Mutations in a minibinder against a gp53-like domain-containing protein

The site on the gp53-like domain-containing protein of Phascolarctobacterium faecium posed a problem of mixed chemistry. A binder had to cover aliphatic and aromatic side chains spread over several strands while accommodating the polar and charged groups among them.

Target sequence: MLLQSVSKQWGIKTEPYGLVTFPISFQTCFGVITHFNSDPTNYAETSSVTNFSNTDFYVVFYFNNSGSNAAGSQVFWVAIGNS

Starting minibinder, 94 residues: SSKIQKPPKDITQEQLAEAVKNAKSFDDAAKGVFKLLKKKKGDLSLEFLEEMELSKGFKVAIYLVYDKKGELVAFFFVMLDKKGKFSVKLLVRN

A model of the two together, with the target as the first chain:
């Protein structure tokens, strides 16, 4: 098996929504995974990628229980593609 | 070229959680996820890419999945929280 050349980029977004621009544009971005990295306060919270391209993506953050606790919230993201 | 853009239609979050709930390591968890993928998609290969710590006691490991032609058809990461609980996020090719 010949492995495809793969590059990854990752980061932390400190606001739970909005645009993330990749430090280096991909030739083809295959996808982005996000994880809401919050204080373990007993509430499940989610994030989702609503759009992505070779240069950026847009993330939306959802509160599963309450929308009022946003302090200290972060979204960890990983993008995979080739370059 | 197809893009890897979505959670799988045919693998639920509950199946992913079950596949890793008794895992003893990242590789053990990844094998559980890979078994689900092989069951649905046939002849695949699994590659470990990297492990990193995002914050104190929160770790992730990134895995790549290729088809028999060597094309990337899925990727996922296994997350390990401070309480020792594994969880998974998975994207697949359409």
């Amino acid at each position: 098996m010949l492995l495809q050349s793969v590059s990854k980029q990752w980061g932390i977004k400190t606001e739970p929504y909005g645009l993330v621009t990749f430090p280096i544009s991909f030739q083809t971005c295959f996808g982005v995974i996000t994880h809401f990295n919050s204080d373990p306060t007993n509430y499940a919270e989610t994030s989702s990628v609503t759009n992505f391209s070779n240069t950026d993506f847009y993330v939306v953050f959802y509160f599963n229980n309450s929308g009022s606790n946003a302090a200290g919230s972060q979204v960890f993201w990983v993008a995979i593609g080739n370059s | 070229s197809s893009k890897i853009q979505k959670p799988p239609k045919d693998i639920t979050q509950e199946q992913l959680a079950e596949a890793v709930k008794n895992a003893k390591s990242f590789d053990d968890a990844a094998k559980g996820v890979f078994k689900l993928l092989k069951k649905k998609k046939g002849d695949l290969s699994l590659e470990f890419l990297e492990e990193m710590e995002l914050s104190k006691g929160f770790k992730v490991a990134i895995y790549l999945v290729y088809d028999k032609k060597g094309e990337l058809v899925a990727f996922f990461f296994v997350m390990l929280d401070k309480k020792g609980k594994f969880s998974v996020k998975l994207l697949v090719r359409n």

All structures and binding changes were computed from modelled interfaces, not measured. The starting binder met the target mainly through four strands and its N-terminal loop. Each candidate was made from the best design so far, the parent, and its mutations were carried forward only where stated. Residues belong to the binder unless marked as the target's.

1. K39E+K41Y replaced two lysines in the second helix, neither in steady contact with the target. By the model's reckoning, the candidate was about as good a binder as the parent. The new residues also stayed off the interface, which probably explained the result, although F75 gained contact with target V32.

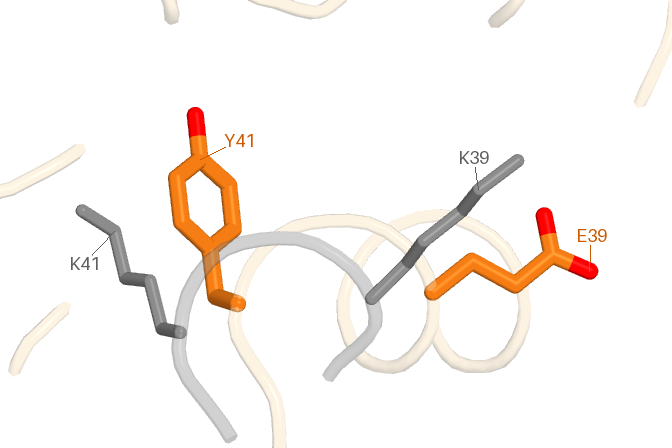
K39E+K41Y, with old side chains in gray and new ones in orange; target residues, blue in the close-ups, are too distant to appear here. Only one of the repeated predictions is pictured each time, with dashes for its possible hydrogen bonds; a bond that most other predictions lack is treated as absent in the text.

2. V92P changed a fourth-strand valine that had no lasting target contact. The mutation was predicted to be roughly neutral for binding. Proline made no contact either, but the N-terminal loop traded partners, apparently evenly: I4 left target F30, while K3 hydrogen-bonded to target F52 and Q5 met target V32 and V49.

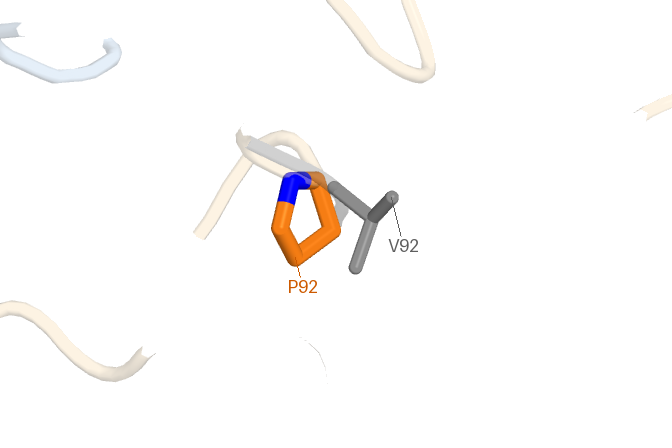
V92P, with no target residue near enough to draw.

3. E50D shortened a first-strand glutamate that lay against target K8 and formed a salt bridge with it. The modelled interface was plausibly as stable as before. Aspartate kept both interactions, suggesting that either acid could reach the lysine.

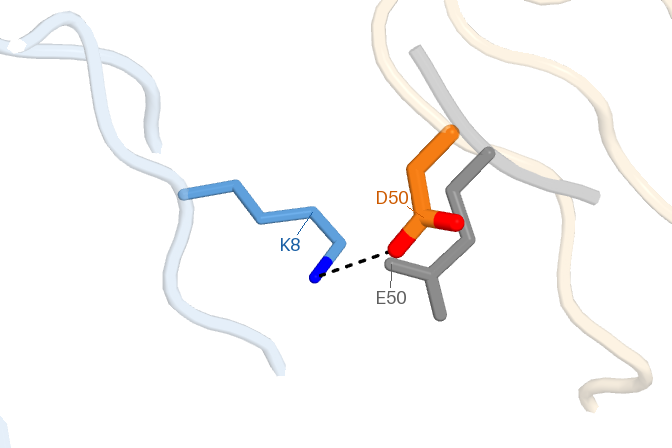
E50D beside target K8.

4. Y66I replaced a second-strand tyrosine resting on target L3. Relative to the parent, it did not appreciably alter the predicted association. Isoleucine still covered that leucine, so a ring seemed dispensable, even though L49, V60 and L64 lost contact with target K8, F76 and V6, respectively.

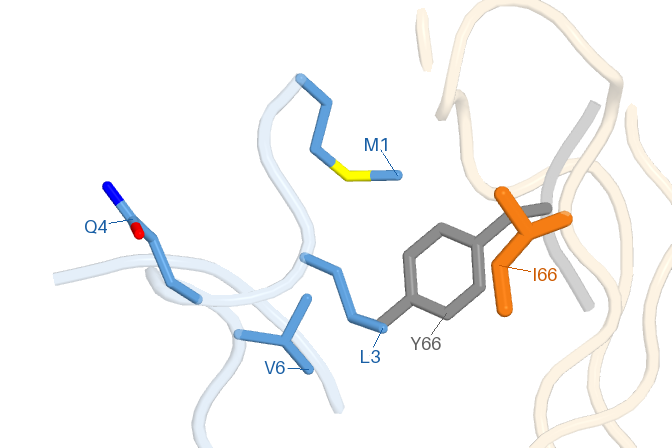
Y66I with target M1, L3, Q4 and V6.

5. V60I enlarged a second-strand valine that touched target F76. Here the mutation kept computed binding about steady. Isoleucine met the same ring, and its extra carbon apparently found nothing further to cover.

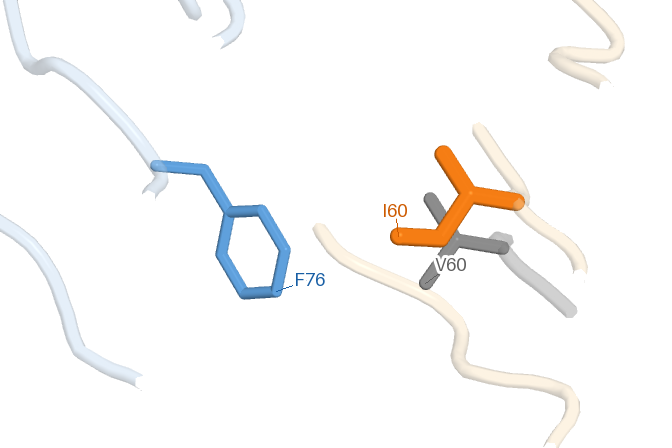
V60I next to target F76.

6. E71N removed the charge from a loop residue that grazed target Q4. Predicted binding afterwards was much the same. Asparagine had no persistent partner, suggesting that the glutamate had contributed little. Elsewhere, packing shifted around target F76, was gained at target I80 and was partly lost at target K8.

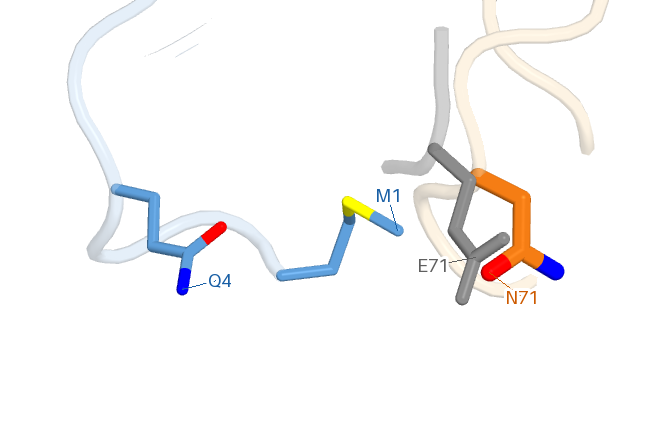
E71N with target M1 and Q4.

7. I4W+E50Y+E71N altered the isoleucine that packed against and hydrogen-bonded to target F30, the acid paired with target K8, and the glutamate near target Q4. By the model's reckoning, this candidate was a weaker binder than the parent. W4 and Y50 kept their packing but lost the backbone hydrogen bond and salt bridge, respectively. E71N alone had been tolerated, as had loss of that hydrogen bond in candidate 2, leaving the missing charge pair or the bulky tryptophan as likelier causes.

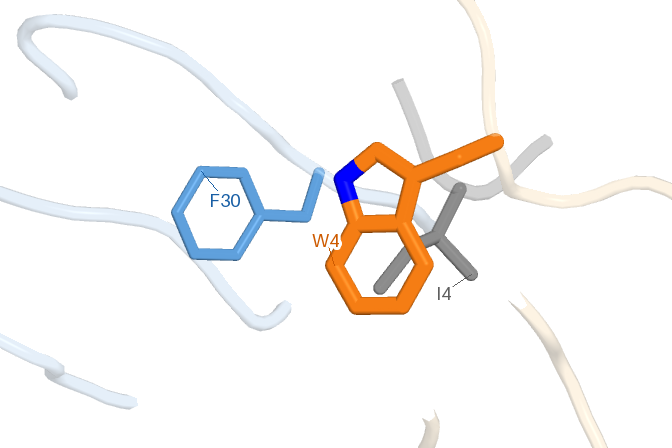
I4W beside target F30.

8. L49I+D67N changed a first-strand leucine lying against target K8 and a loop aspartate with no regular target partner. The pair was computed to be essentially neutral for binding. Neither new residue held a contact, and I4 stopped packing against target F30. The leucine's contact therefore appeared expendable.

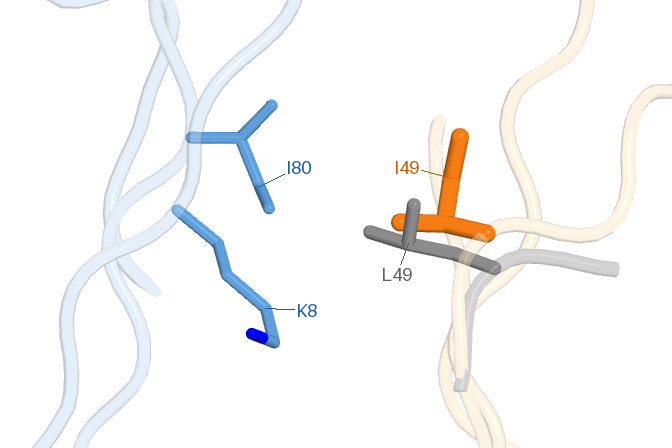
L49I with target K8 and I80.

9. L49Y put an aromatic ring in place of the same leucine beside target K8. The predicted interface was plausibly as stable as the parent's. Tyrosine touched target V6 and K8 and hydrogen-bonded to the valine's backbone. These gains may have been offset as V60 and I62 disengaged from target F76 and V78.

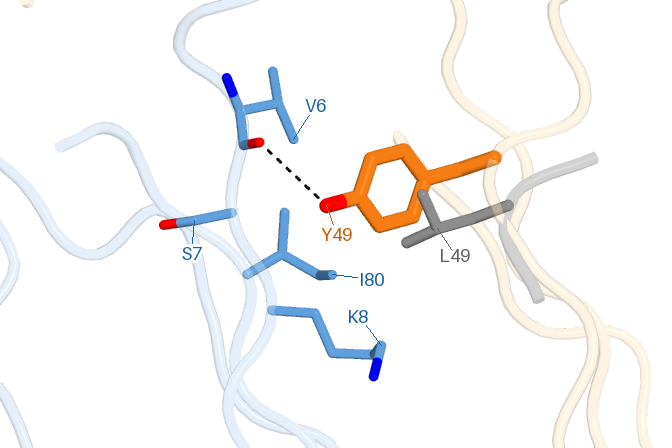
L49Y with target V6, S7, K8 and I80.

10. L49D+E71S+L72K replaced the leucine on target K8, the glutamate near target Q4, and a loop leucine that covered target F30 and bonded through its backbone to target Q4. Relative to the parent, the mutations weakened the predicted association. The candidate could not be placed reliably, so its contacts were unknown. The cost of burying charges where leucines had packed was a possible cause, but no mutation was isolated.

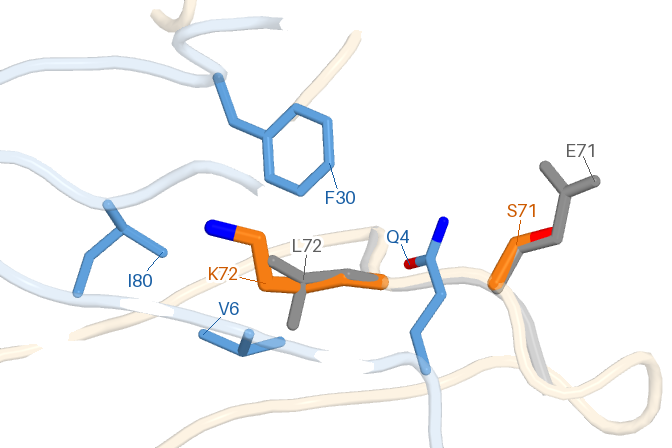
L72K and E71S laid onto the parent's pose, with target Q4, V6, F30 and I80.

11. D67V made a loop position hydrophobic where aspartate had held no target contact. Here modelled binding stayed about level. Valine likewise found no partner, consistent with a peripheral position, while F77 exchanged target V78 for target H35.

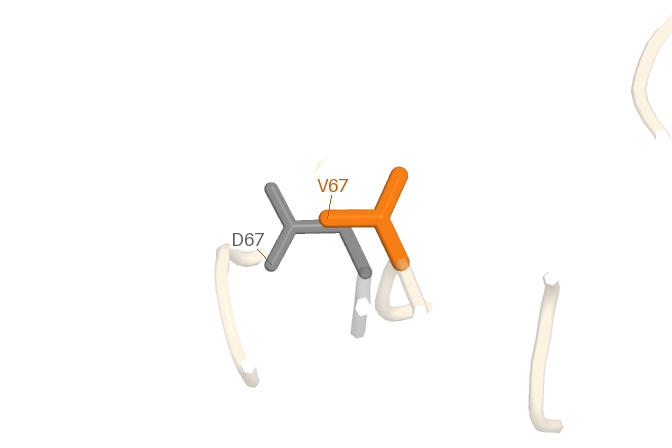
D67V, with no target residue within drawing distance.

12. S55P replaced a first-strand serine that brushed target N37. Predicted binding afterwards was stronger, and the candidate became the parent. Proline only skimmed target I12, N37 and Q74, but F58 moved from target H35 to target N37 and S38, and S2 reached target F30. The benefit may have come from repositioning the neighbouring chain more than from direct packing.

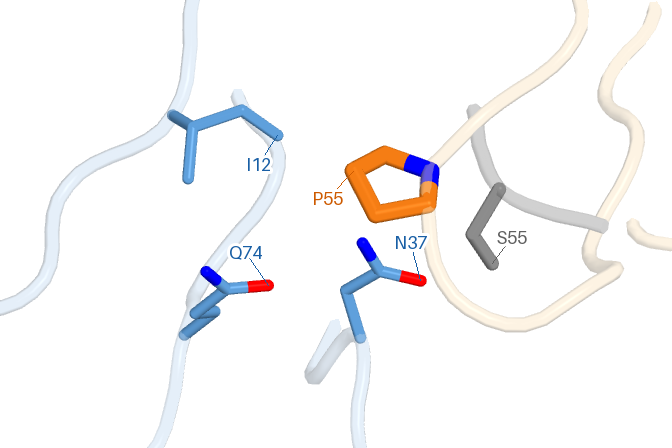
S55P with target I12, N37 and Q74.

13. L54A+P55N+E71D changed a leucine on target F76, the lightly engaged new proline, and the glutamate near target Q4. The model rated the candidate about as good a binder as the parent. A54 still touched target F76, D71 remained marginal, and N55 lay against target N37 and hydrogen-bonded to target Q74. Q5 also displaced I4 at target F30. Asparagine's polar contacts may have made up for the loss of proline.

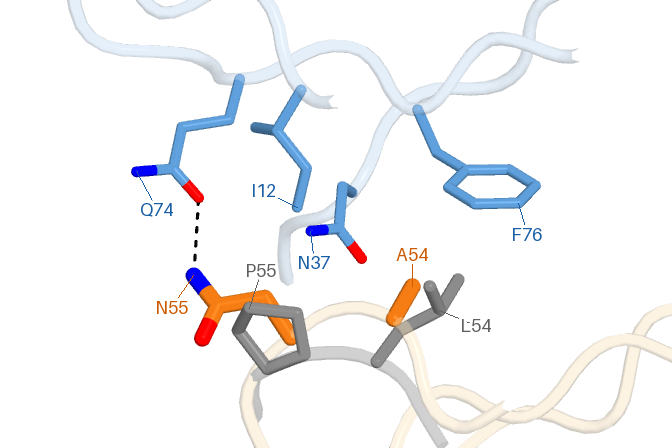
P55N and L54A with target I12, N37, Q74 and F76.

14. L64M+F76D altered a second-strand leucine on target V6 and the binder's own F76, a third-strand residue that scarcely reached target I33. The change was predicted to hurt binding. Methionine retained the leucine's contact, aspartate made none, and S2 left target F30. Placing a charge in a hydrophobic strand may have disturbed the binder's fold, although the two mutations were not separated.

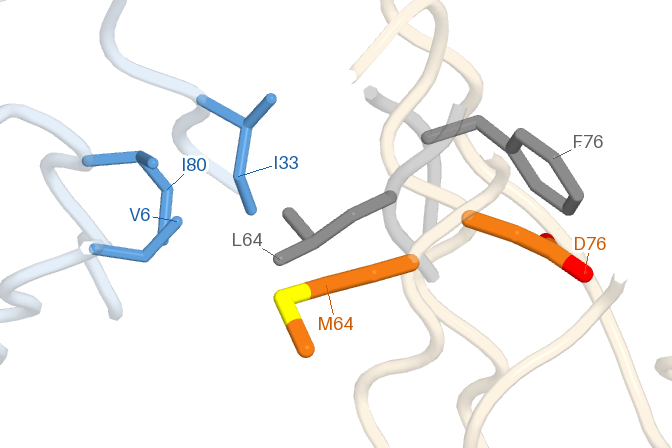
L64M+F76D with target V6, I33 and I80.

15. K3H+Q5N changed two N-terminal residues lying against target F52, of which Q5 also hydrogen-bonded to the backbone of target V32. The computed interface was plausibly as stable as before. That bond disappeared, and K56 gained one to the backbone of target G72. Both replacements still met target F52, which seemed to accept varied side chains.

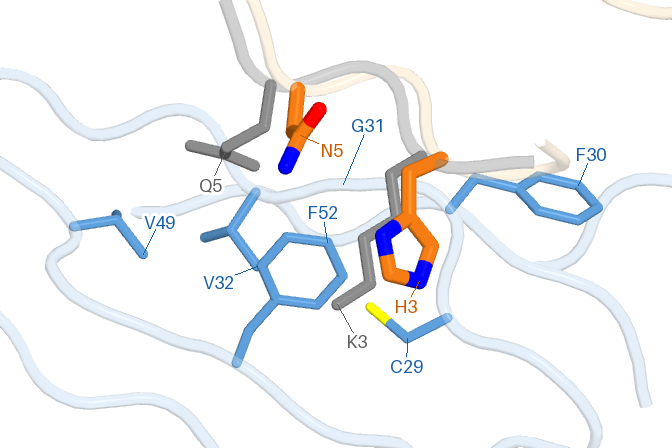
K3H+Q5N with target F30, V32, V49, F52 and their neighbours.

16. D81Y+K89N replaced an unengaged third-strand aspartate and a fourth-strand lysine that touched target I33 and bonded to the backbone of target T34. Relative to the parent, the predicted association was essentially unaltered. N89 preserved both interactions, Y81 spread over target H35, S38, D39 and P40, and both Y81 and S87 hydrogen-bonded to target H35. The contacts did not explain the lack of improvement.

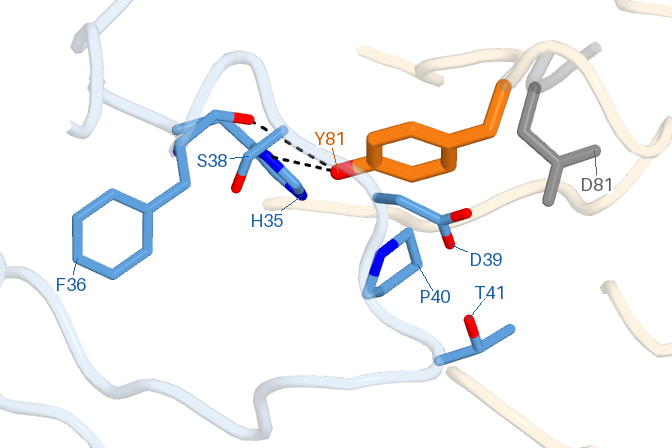
D81Y with target H35, F36, S38, D39, P40 and T41.

17. P8V+F77A+S87T trimmed a third-strand phenylalanine resting on target I33 and H35, and changed a loop proline and a fourth-strand serine that lacked steady contacts. Here the mutations raised predicted binding, and all were carried forward. A77 kept only target I33, T87 grazed target H35, and V8 had no partner. S2 and I4 left target F30, while K3 and Q5 formed backbone hydrogen bonds with target F52 and T50, respectively, and Q5 met target V49. This strand-like pairing or reduced crowding at position 77 could have helped, but no single mutation could be credited.

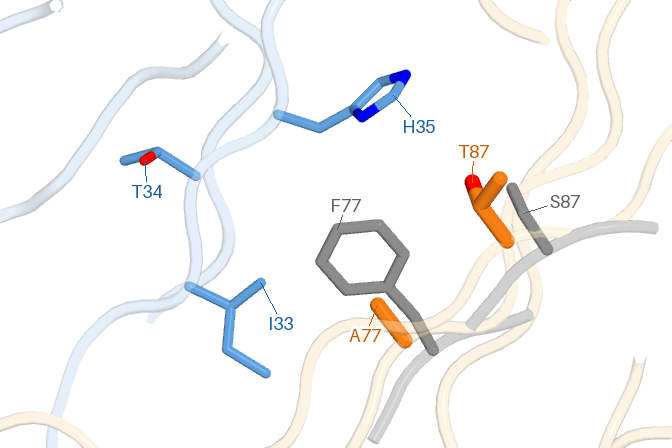
F77A and S87T with target I33, T34 and H35.

18. S2N+K3Q replaced a serine loosely touching target N51, F52 and S53, and the lysine paired with target F52. Expected binding afterwards was about the same. N2 packed against and hydrogen-bonded to target N51, perhaps balancing the departure of F75 and L91 from target F30. Q3 kept the lysine's packing and backbone bond, which apparently needed no positive charge.

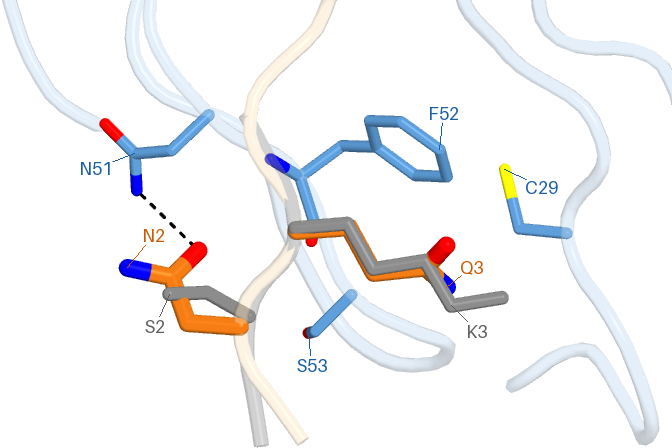
S2N+K3Q with target C29, N51, F52 and S53.

19. M52I+Y66F changed a first-strand methionine against target W10 and F76, and the tyrosine on target L3. By the model's reckoning, the candidate was a stronger binder than the parent, and both mutations were kept. I52 held both aromatic partners, and F66 touched target L3 and Q4. E47 reached target L3 and M79 reached target F76, while F75 and L91 left target F30 and F75 also left target V32. Isoleucine's preference for strands or easier burial of a ring lacking a hydroxyl may have contributed; neither mutation was tested alone.

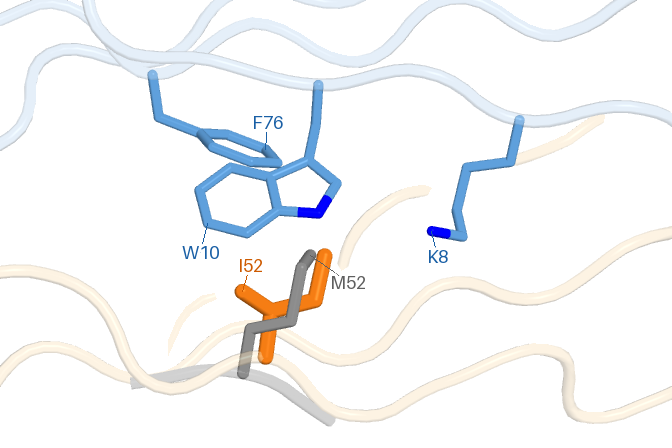
M52I with target K8, W10 and F76.

Candidate 19 was the best design overall. It carried P8V+M52I+S55P+Y66F+F77A+S87T, had a confidently modelled interface, and was predicted to bind far better than the starting design.

Final sequence: SSKIQKPVKDITQEQLAEAVKNAKSFDDAAKGVFKLLKKKKGDLSLEFLEEIELPKGFKVAIYLVFDKKGELVAFFAVMLDKKGKFTVKLLVRN

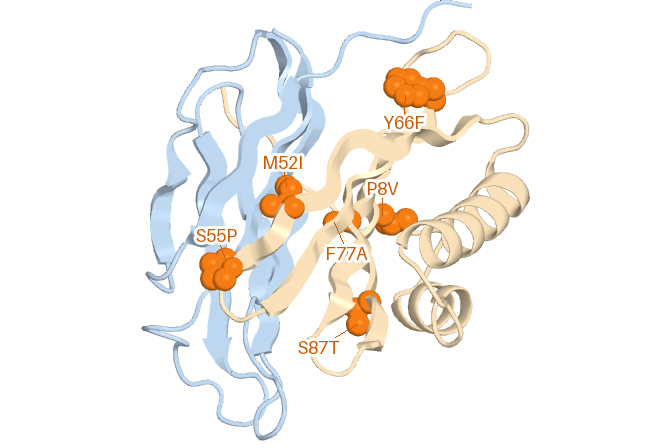
The final complex, with the target in pale blue, the binder in pale orange, and side chains that differ from the start as orange spheres.

The predictions favored a largely hydrophobic sheet with side chains of graded size. I52, L54, V60 and M79 covered the aromatic patch of target W10 and F76, while I62, L64 and F66 met target V78, V6 and L3. F75, A77 and L91 gathered around target I33, and L72 lay on target F30. More bulk or more contacts did not ensure a gain: isoleucine at 60 and tyrosine at 49 or 81 appeared in neutral candidates, whereas alanine at 77 belonged to an improved one. Only proline at 55 was shown to improve predicted binding by itself.

Around this core, the predictions favored an acid at 50 facing target K8, backbone pairing of positions 3 and 5 with target F52 and T50, and hydrogen-bonding side chains at 87 and 89 for target H35 and T34. They argued against charges in place of hydrophobic residues at binder positions 49, 72 and 76, and against large aromatics at 4 and 50, although each of these cautions rested on mutations made in combination.